Editing a nanobody against an Lrp/AsnC family regulator

The target, an Lrp/AsnC family transcriptional regulator from Bacillota: MRSLRGVGFLRQEILKVLEGDSRLTPAQIAVMLGTTEEAVQKEIERLENEGVIVGYSTLIDWEKTDRELVTANIAVKVTPQRGHGFDQTALRIAEFPEVDAVFLVSGDFDLLVMVEGATIKDIARFVATKLAVMDSVESCTTHFVLKKFKQNGRIFERQNGDERPNILL

The starting nanobody: QVQLQESGGGLVQPGGSLRLSCAASGFTSSALLESWVRQAPGEGREWVSSIFVDDGKTYYADSVKGRFTIARDNVKNTLYLLMDSLKSDDTAVYYCARIDKPGTFPISWGQGTQVTVSS

Predicted complex (target, then binder):
């Protein structure tokens, strides 16, 4: 049985293991790391309480299901306001349920906003009714995701017979 | 370049009606979605109504539902907003906006037309 190292070392190893497979139980992680289930459970709870672990999610290849899903990356230019810079606008955008991610980015635009909808029309309606009307939003440029190859370190495999219609613009 | 021009605004008493028009000119493309957006003095912009060009499906903000009607004349390439039962809260500059289909969903805005509802 391996001896337990300091808390900082265990913390990093737990994060690395969960990043690879978040379905692993504290008992399984304890075996992998040579420590106790109790030590792992306590550290995971601490990481969650501290917000180091923000959440858990499943990466799904929706093209292999009956669900229609259209995703788009929207480049947003923000009009800076005194005392209410990019962060306030980003937080308001993040409240929309259509929005999957919001990043403050460098370069020619300010926020990268990732959205999902059942159809191209759903995304157009979101842009027109919610995003483009915000006072702090100067402009939007929409980039539809036509095909996903890799996300979160996982490769999307395609099989013969995928007849899902191409998204036409 | 698509150019949008609103018209039909004016002064009206509460309970009155107005019809706004938005004419599109210049280099045209396949319009996907057209909208009316308003801005009252000292307030942020508020979405009012939208229509999809291909199937005519319409959407309204709760604040105007049942009182306003969005419509489009595809032959004249003109967008309308019929406003009935106007209230003082409807006082605003009304803008038309258009999302075109090709490329990156380019958004064009008009210059605005003033609607004033006063007793």
């Amino acid at each position: 049985m391996r001896s337990l190292r300091g808390v900082g070392f265990l913390r990093q190893e737990i994060l690395k293991v969960l990043e690879g497979d978040s379905r692993l139980t504290p008992a399984q992680i304890a075996v992998m790391l040579g420590t106790t289930e109790e030590a792992v459970q306590k550290e995971i709870e601490r990481l969650e309480n501290e917000g180091v672990i923000v959440g858990y999610s499943t990466l799904i290849d929706w093209e292999k299901t009956d669900r229609e899903l259209v995703t788009a990356n929207i480049a947003v230019k923000v009009t800076p306001q005194r005392g209410h810079g990019f962060d306030q606008t980003a937080l308001r955008i993040a409240e929309f349920p259509e929005v999957d991610a919001v990043f403050l980015v460098s370069g020619d635009f300010d926020l990268l906003v990732m959205v999902e909808g059942a159809t191209i029309k759903d995304i157009a309606r979101f842009v027109a009714t919610k995003l483009a009307v915000m006072d702090s939003v100067e402009s939007c440029t929409t980039h539809f995701v036509l095909k996903k190859f890799k996300q979160n370190g996982r490769i999307f495999e395609r099989q013969n017979g995928d007849e899902r219609p191409n998204i036409l613009l | 370049q698509v150019q949008l021009q609103e018209s039909g605004g004016g002064l009206v008493q509460p309970g009155g009606s107005l019809r706004l028009s938005c004419a599109a000119s210049g280099f045209t493309s396949s319009a996907l979605l057209e909208s009316w957006v308003r801005q009252a003095p000292g307030e942020g912009r508020e979405w009012v109504s939208s229509i999809f060009v291909d199937d005519g499906k319409t959407y309204y903000a709760d604040s105007v539902k049942g009182r306003f009607t969005i419509a489009r004349d595809n032959v004249k390439n003109t967008l309308y907003l019929l406003m009935d039962s106007l209230k003082s809260d409807d006082t605003a500059v009304y803008y038309c906006a258009r999302i075109d289909k090709p490329g990156t969903f380019p958004i064009s805005w008009g210059q605005g037309t003033q609607v004033t509802v006063s007793s």

The site comprised a target helix around Lys121 to Thr129, the following loop, and a strand carrying Thr141, Thr142 and Phe144. The nanobody's CDR2 faced the basic Lys121 and Arg125, its framework Arg45 held the loop, and CDR3 reached across helix and strand. All structures and binding effects here were computed, and however plausible, none was measured.

Numbering is sequential along each chain rather than by an antibody scheme. Every residue named from 120 upward is the target's, and the rest are the binder's. Each mutant was made from the baseline, the best design up to that point.

Mutant 1. With Pro102→Met and Gly103→Leu in CDR3, predicted binding improved. Neither position changed its contacts: 102 had no lasting partner and 103 only grazed target Thr142. Elsewhere, binder Leu33 and Ile99 settled against Ala124, and Ile107 against Val127, while Thr104 let go of the strand and Phe105 left Ile120. The benefit may have come indirectly, through the shape of CDR3. Both edits entered the baseline.

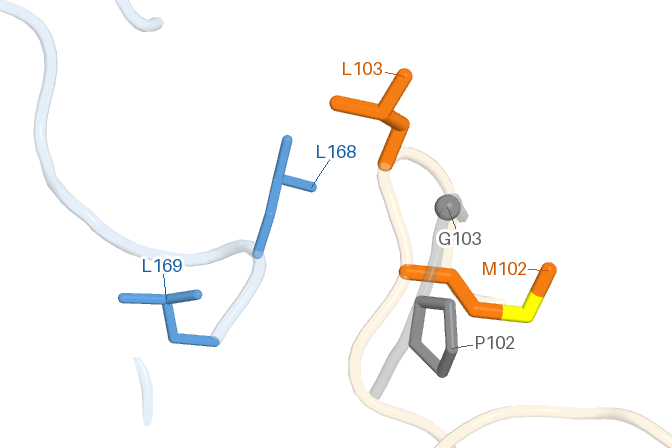
Pro102→Met and Gly103→Leu near target Leu168 and Leu169, with old side chains gray, new ones orange and target residues blue. Dashes in these pictures mark polar contacts in a single prediction; the text follows the consensus of the predictions, so the two can differ.

Mutant 2. The Phe52→Tyr, Leu103→Ile mutant's modelled engagement with the target faded. In CDR2, the tyrosine kept the packing against Lys121 and added hydrogen bonds to that residue's backbone and to Arg125. Ile103 skimmed Thr142 as leucine had, Thr104 regained the strand, and Ile107 lost Val127. The added hydrogen bonds were evidently not enough, and the contacts did not show which edit was costly.

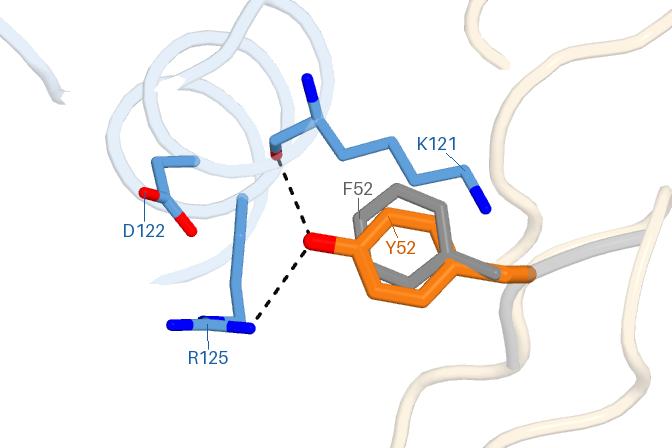
Phe52→Tyr beside target Lys121, Asp122 and Arg125.

Mutant 3. Judged against the baseline, Lys101→Gly with Phe105→Leu left predicted binding about the same. Glycine gave up the lysine's packing and hydrogen bond at Leu169, the target's last residue. Phe105 had only brushed Cys140 and Thr141, whereas leucine lay against Phe144 and paired its backbone with that of Thr142. A loss and a gain may have cancelled, and neither edit was kept from this mutant.

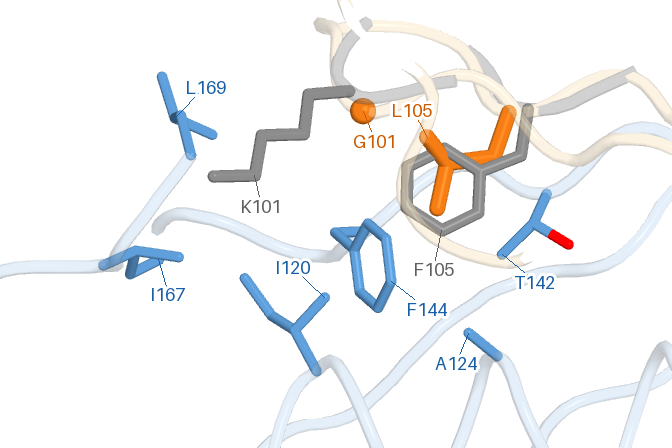
Lys101→Gly and Phe105→Leu among target Ala124, Thr142, Phe144 and Leu169.

Mutant 4. With Ser50→Gly and Asp55→Tyr in CDR2, predicted binding suffered badly. Ser50 had scarcely reached Thr129, but Asp55 had formed a salt bridge with target Lys121. The mutant could not be placed reliably on the target, so its contacts were unknown. Trading a complementary charge for a bulky ring was a plausible cause, though glycine could also have loosened the base of CDR2.

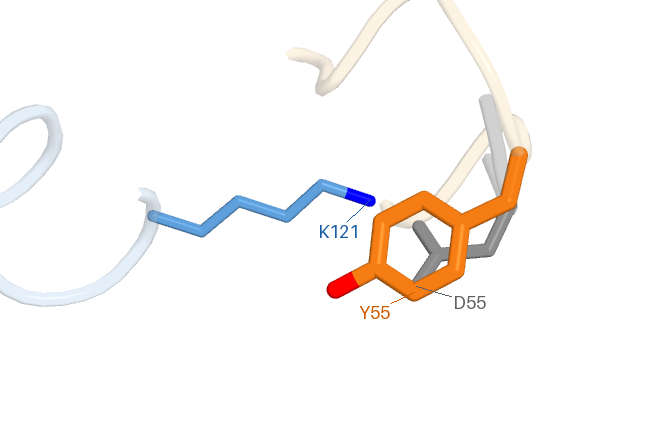
Asp55→Tyr next to target Lys121.

Mutant 5. The Phe52→Leu mutant's computed hold on the target weakened. Leucine still rested against Lys121, and new packing even appeared between binder Leu32 and Ala124, Leu33 and Arg125, and Thr104 and Thr141. As a lone edit, it suggested that a flat aromatic ring suited the long aliphatic stem of Lys121 better than a smaller, branched side chain did.

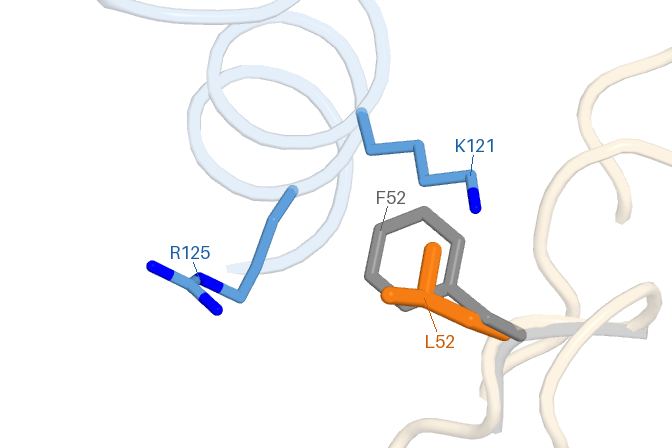
Phe52→Leu with target Lys121 and Arg125.

Mutant 6. Relative to the baseline, Tyr59→Gln in CDR2 diminished predicted binding. Tyrosine had lain against target Arg125, and glutamine kept that contact while adding a hydrogen bond. In CDR3, Thr104 regained its backbone bond to Thr142 and Phe105 reached Ile120, but Ile107 left Val127. A broad ring was probably a better partner for the arginine than a flexible amide, whose hydrogen bonds must compete with water.

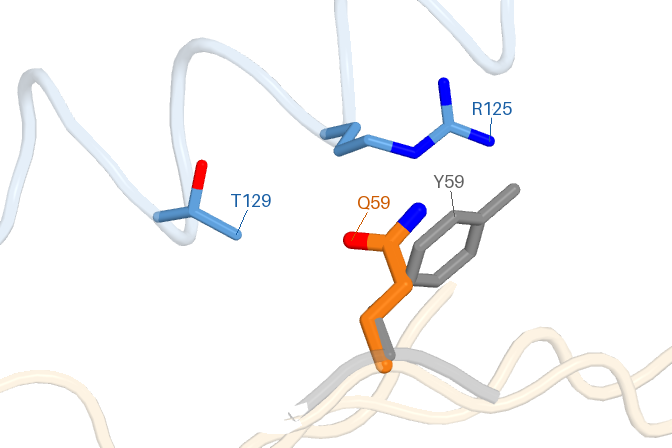
Tyr59→Gln near target Arg125 and Thr129.

Mutant 7. With Phe105→Leu and Pro106→Glu in CDR3, predicted binding improved. Both old residues had made only glancing contact with Cys140 and Thr141. Leu105 now nestled between helix and strand, against Ile123, Ala124, Thr142 and Phe144, while Glu106 leaned on Thr141 and hydrogen-bonded to it. Thr104 rejoined the strand, although Leu33 and Ile99 lost Ala124 and Ile107 lost Val127. A closer fit along the strand seemed to outweigh those losses. Neither edit could be credited alone, and both joined the baseline.

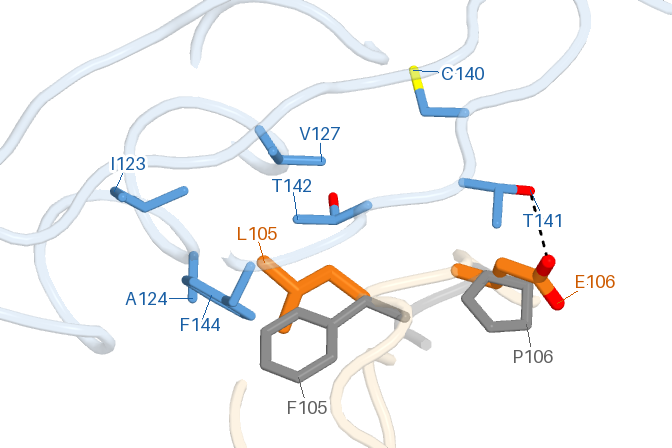
Phe105→Leu and Pro106→Glu with target Ile123, Ala124, Thr141, Thr142 and Phe144.

Mutant 8. The Leu105→Phe, Glu106→Arg mutant's modelled engagement fell sharply. Phenylalanine reached Ile120 but lost Ile123, and took over the backbone pairing with Thr142 from Thr104. Arginine still touched Thr141, without the glutamate's hydrogen bond. Farther away, binder Arg45 lost its salt bridge to Asp135, so the larger side chains may have disturbed the seating of the whole nanobody.

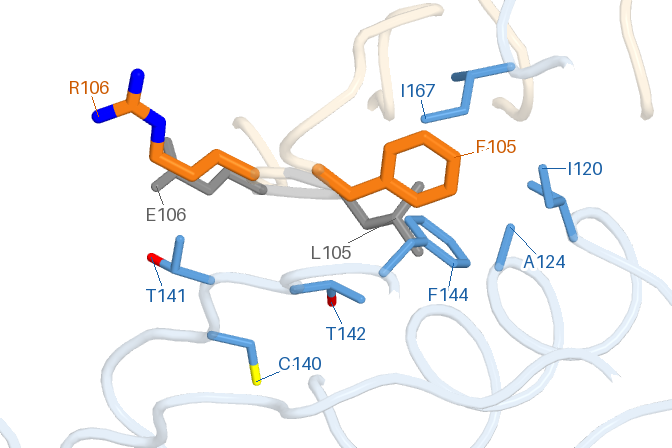
Leu105→Phe and Glu106→Arg among target Ile120, Ala124, Thr141, Thr142 and Phe144.

Mutant 9. Judged against the baseline, Phe52→Tyr with Leu103→His greatly diminished predicted binding. Tyrosine again hydrogen-bonded to Arg125 and the Lys121 backbone. In this baseline Leu103 lay against target Phe144 and Leu169, which histidine merely skimmed, and packing was also lost between Leu33 and Ala128 and between Glu106 and Thr141. The more polar histidine probably suited that hydrophobic patch poorly, though tyrosine may have shared the blame.

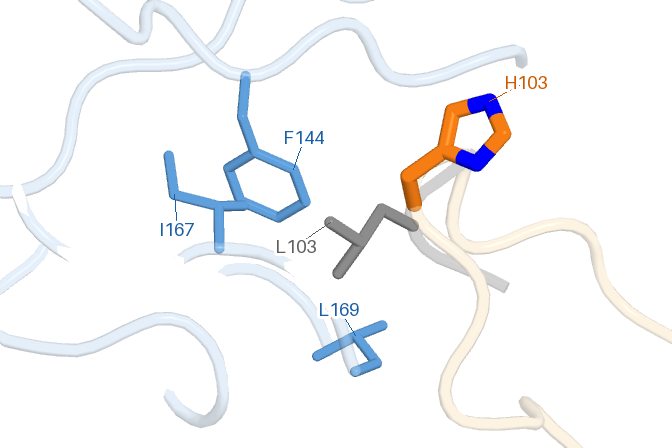
Leu103→His beside target Phe144, Ile167 and Leu169.

Mutant 10. With Lys101→Arg and Leu103→Gly, computed binding suffered. Arginine did not keep the lysine's contact with Leu169, and glycine had no side chain to cover Phe144 and Leu169. Thr104 also lost a hydrogen bond to Thr142, and Glu106 its packing against Thr141. Removing the leucine may have left this stretch of CDR3 less supported and more mobile.

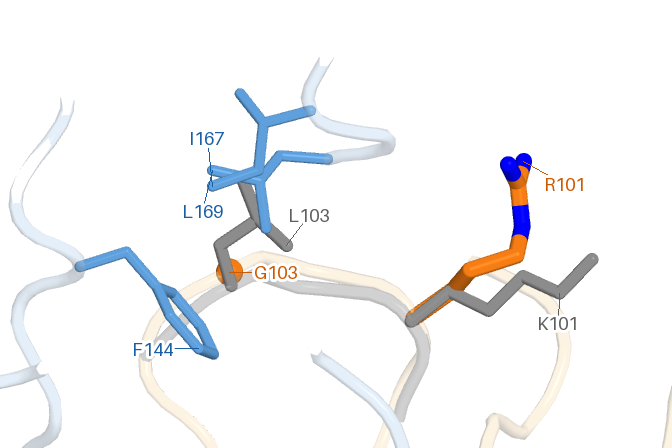
Lys101→Arg and Leu103→Gly near target Phe144, Ile167 and Leu169.

Mutant 11. The Ile107→Phe mutant's predicted grip on the target slackened. Isoleucine had touched Ala132, and the ring reached Ala128 as well. Binder Trp47 gained Val133, but Lys101 left Leu169, and the backbone pairing with Thr142 passed from Thr104 to Leu105. Extra bulk against the helix apparently shifted CDR3 along the strand, at a net cost.

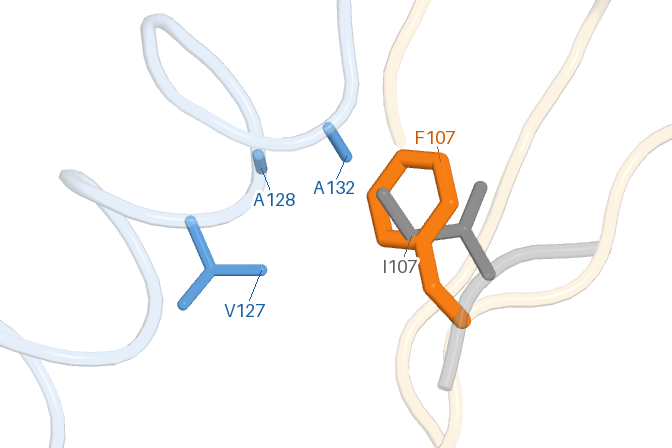
Ile107→Phe with target Val127, Ala128 and Ala132.

Mutant 12. Compared with the baseline, Lys101→Phe with Thr104→Ser reduced predicted binding. Position 101 exchanged Leu169 for Ile120. Threonine had packed against Thr141 and bonded to Thr142 through its backbone, whereas serine only grazed Thr141, and neighbouring Leu105 lost Ile123. A β-branched residue favors an extended backbone, which could explain why serine lost even the main-chain bonds, although its effect was not isolated.

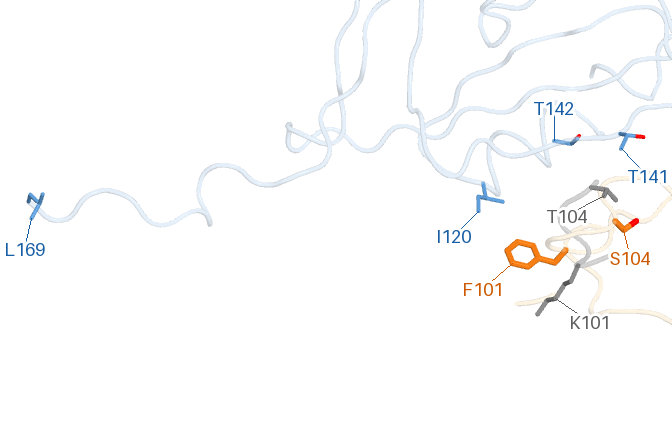
Lys101→Phe and Thr104→Ser among target Ile120, Thr141, Thr142 and Leu169.

Mutant 13. With Glu34→Asp in CDR1, predicted binding was essentially unaffected. Neither acid made a lasting contact with the target. Binder Lys101 slipped off Leu169 at no evident cost, hinting that this contact mattered little. The baseline kept Glu34.

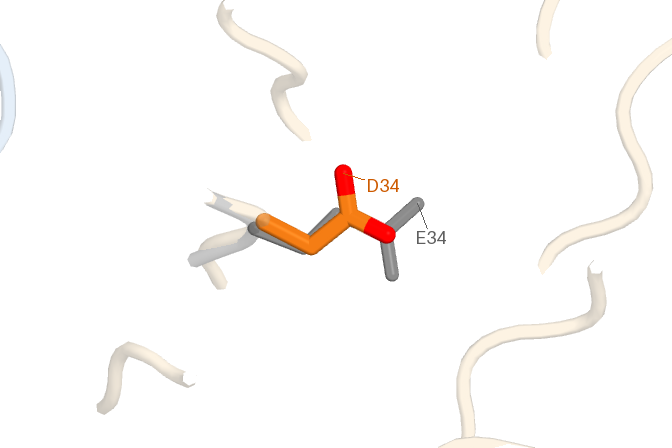
Glu34→Asp, with no target residue near enough to draw.

Mutant 14. The Leu105→Phe, Phe52→Tyr mutant's computed engagement dropped steeply. Tyrosine made its usual hydrogen bonds, and phenylalanine kept all the leucine's partners while adding Ile120. Ile99 gained Ala124, but Leu33 lost Ala128 and Glu106 no longer packed against Thr141. These contacts hardly explained so large a drop, though the ring at 105 may have crowded the space between helix and strand.

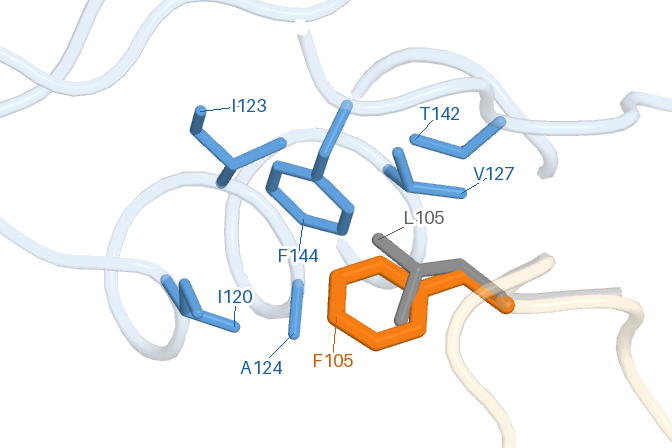
Leu105→Phe amid target Ile120, Ile123, Ala124, Thr142 and Phe144.

Mutant 15. Judged against the baseline, Lys101→Asn conferred better predicted binding. Asparagine gave up the lysine's contact with Leu169 and found no steady replacement, while framework Trp47 gained packing against Val133. The contacts offered little explanation. A short, neutral side chain may have favored a useful CDR3 conformation, or removed an unhelpful charge near a basic site. The edit was carried forward.

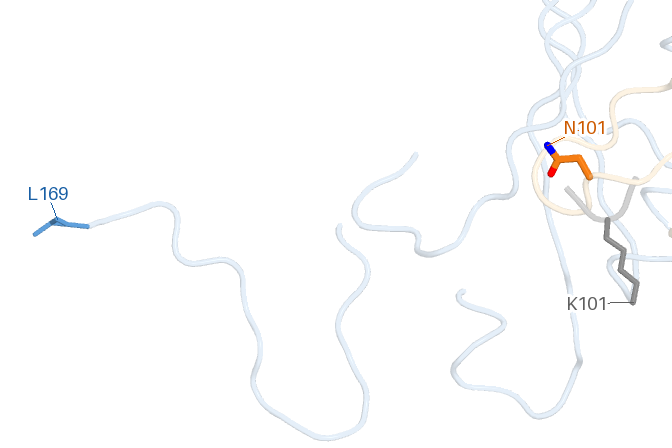
Lys101→Asn near target Leu169.

Mutant 16. With Phe52→Ile and Glu106→Arg, modelled binding suffered. Phe52 had by now covered both Lys121 and Arg125, but isoleucine reached only the lysine. Arginine lost the glutamate's hydrogen bond and packing at Thr141, and Thr104 also came off that residue. New helix contacts from binder Leu32, Leu33 and Ile99 apparently did not compensate.

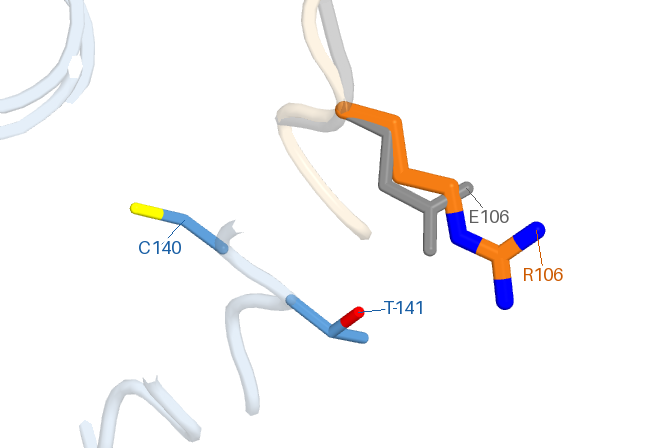
Glu106→Arg beside target Cys140 and Thr141.

Mutant 17. The Asp55→Lys, Leu103→Ser mutant's predicted engagement faded. Reversing the charge removed the salt bridge to target Lys121 and left Lys55 without a partner. Serine brushed Thr142 and Phe144, as leucine did in this baseline, and Trp47 lost Val133. The broken charge pair was the likelier cause, though the two edits were not separated.

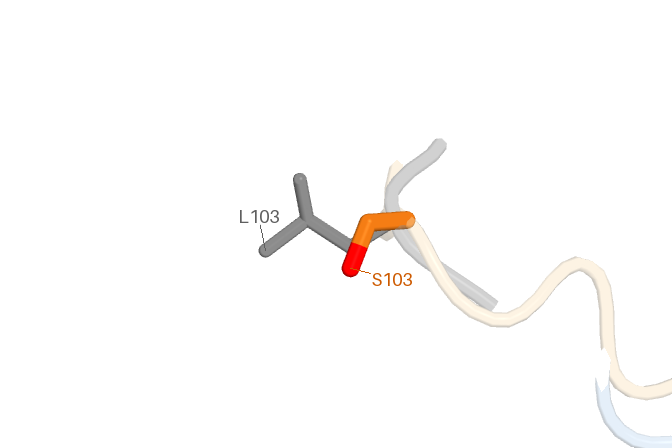
Leu103→Ser, with no target residue close enough to appear.

Mutant 18. Relative to the baseline, Asp55→Ser with Tyr59→Arg diminished computed binding. Serine scarcely reached Lys121 and could not replace the salt bridge. Arg59 still lay against target Arg125, but brought like charges together, and Leu33 lost Ala128. Both edits probably made CDR2 a poorer match for the basic face of the helix.

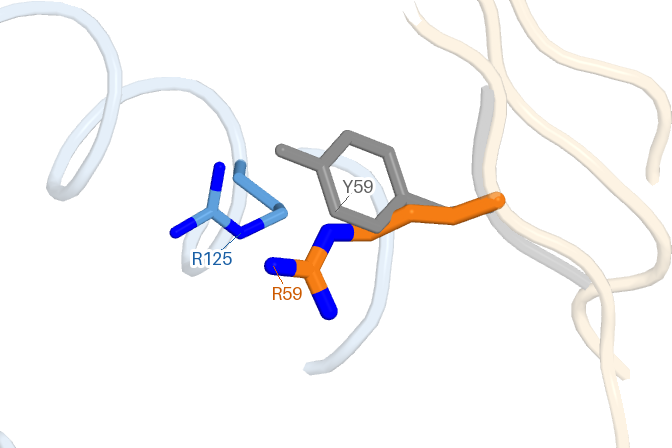
Tyr59→Arg next to target Arg125.

The best design overall was mutant 15, which carried Lys101→Asn, Pro102→Met, Gly103→Leu, Phe105→Leu and Pro106→Glu, all in CDR3. It was predicted to bind far better than the starting nanobody, and its interface was modelled with confidence.

Its sequence: QVQLQESGGGLVQPGGSLRLSCAASGFTSSALLESWVRQAPGEGREWVSSIFVDDGKTYYADSVKGRFTIARDNVKNTLYLLMDSLKSDDTAVYYCARIDNMLTLEISWGQGTQVTVSS

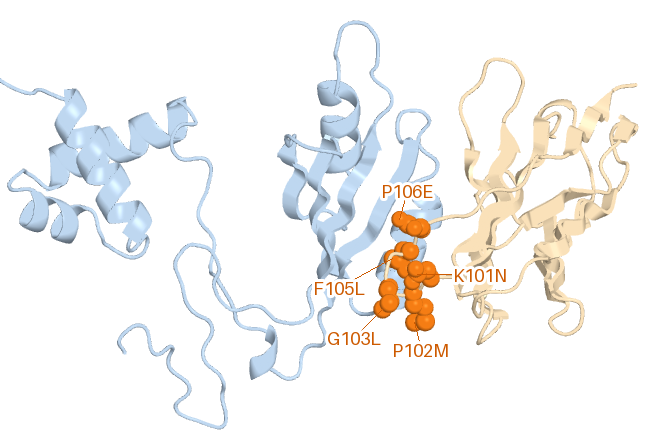
The final complex, with the target pale blue, the binder pale orange and the side chains that differ from the start as orange spheres.

Taken together, the predictions favored a binder that held the target's loop, helix and strand at once. At the loop, framework Arg45 hydrogen-bonded to the backbone and paired with Asp135, while Val37 and Trp47 covered Val133, although these positions were never varied. At the helix, the preferred arrangement had acids at 54 and 55 facing Lys121, with Phe52 and Tyr59 lying against the basic side chains. Leucine at 52 and glutamine at 59 each lowered predicted binding alone, and every mutant that introduced Tyr52 or removed Asp55 also fared worse, always alongside another edit.

Along the strand, the predictions favored Thr104 for backbone pairing with Thr142, a medium-sized aliphatic Leu105 between helix and strand, and Glu106 as a hydrogen-bond partner for Thr141, supported by a short, neutral Asn101 and a hydrophobic Leu103. They argued against an aromatic ring at 107 and, on the evidence of paired edits, against restoring Phe105 or placing positive charge at 55, 59 or 106.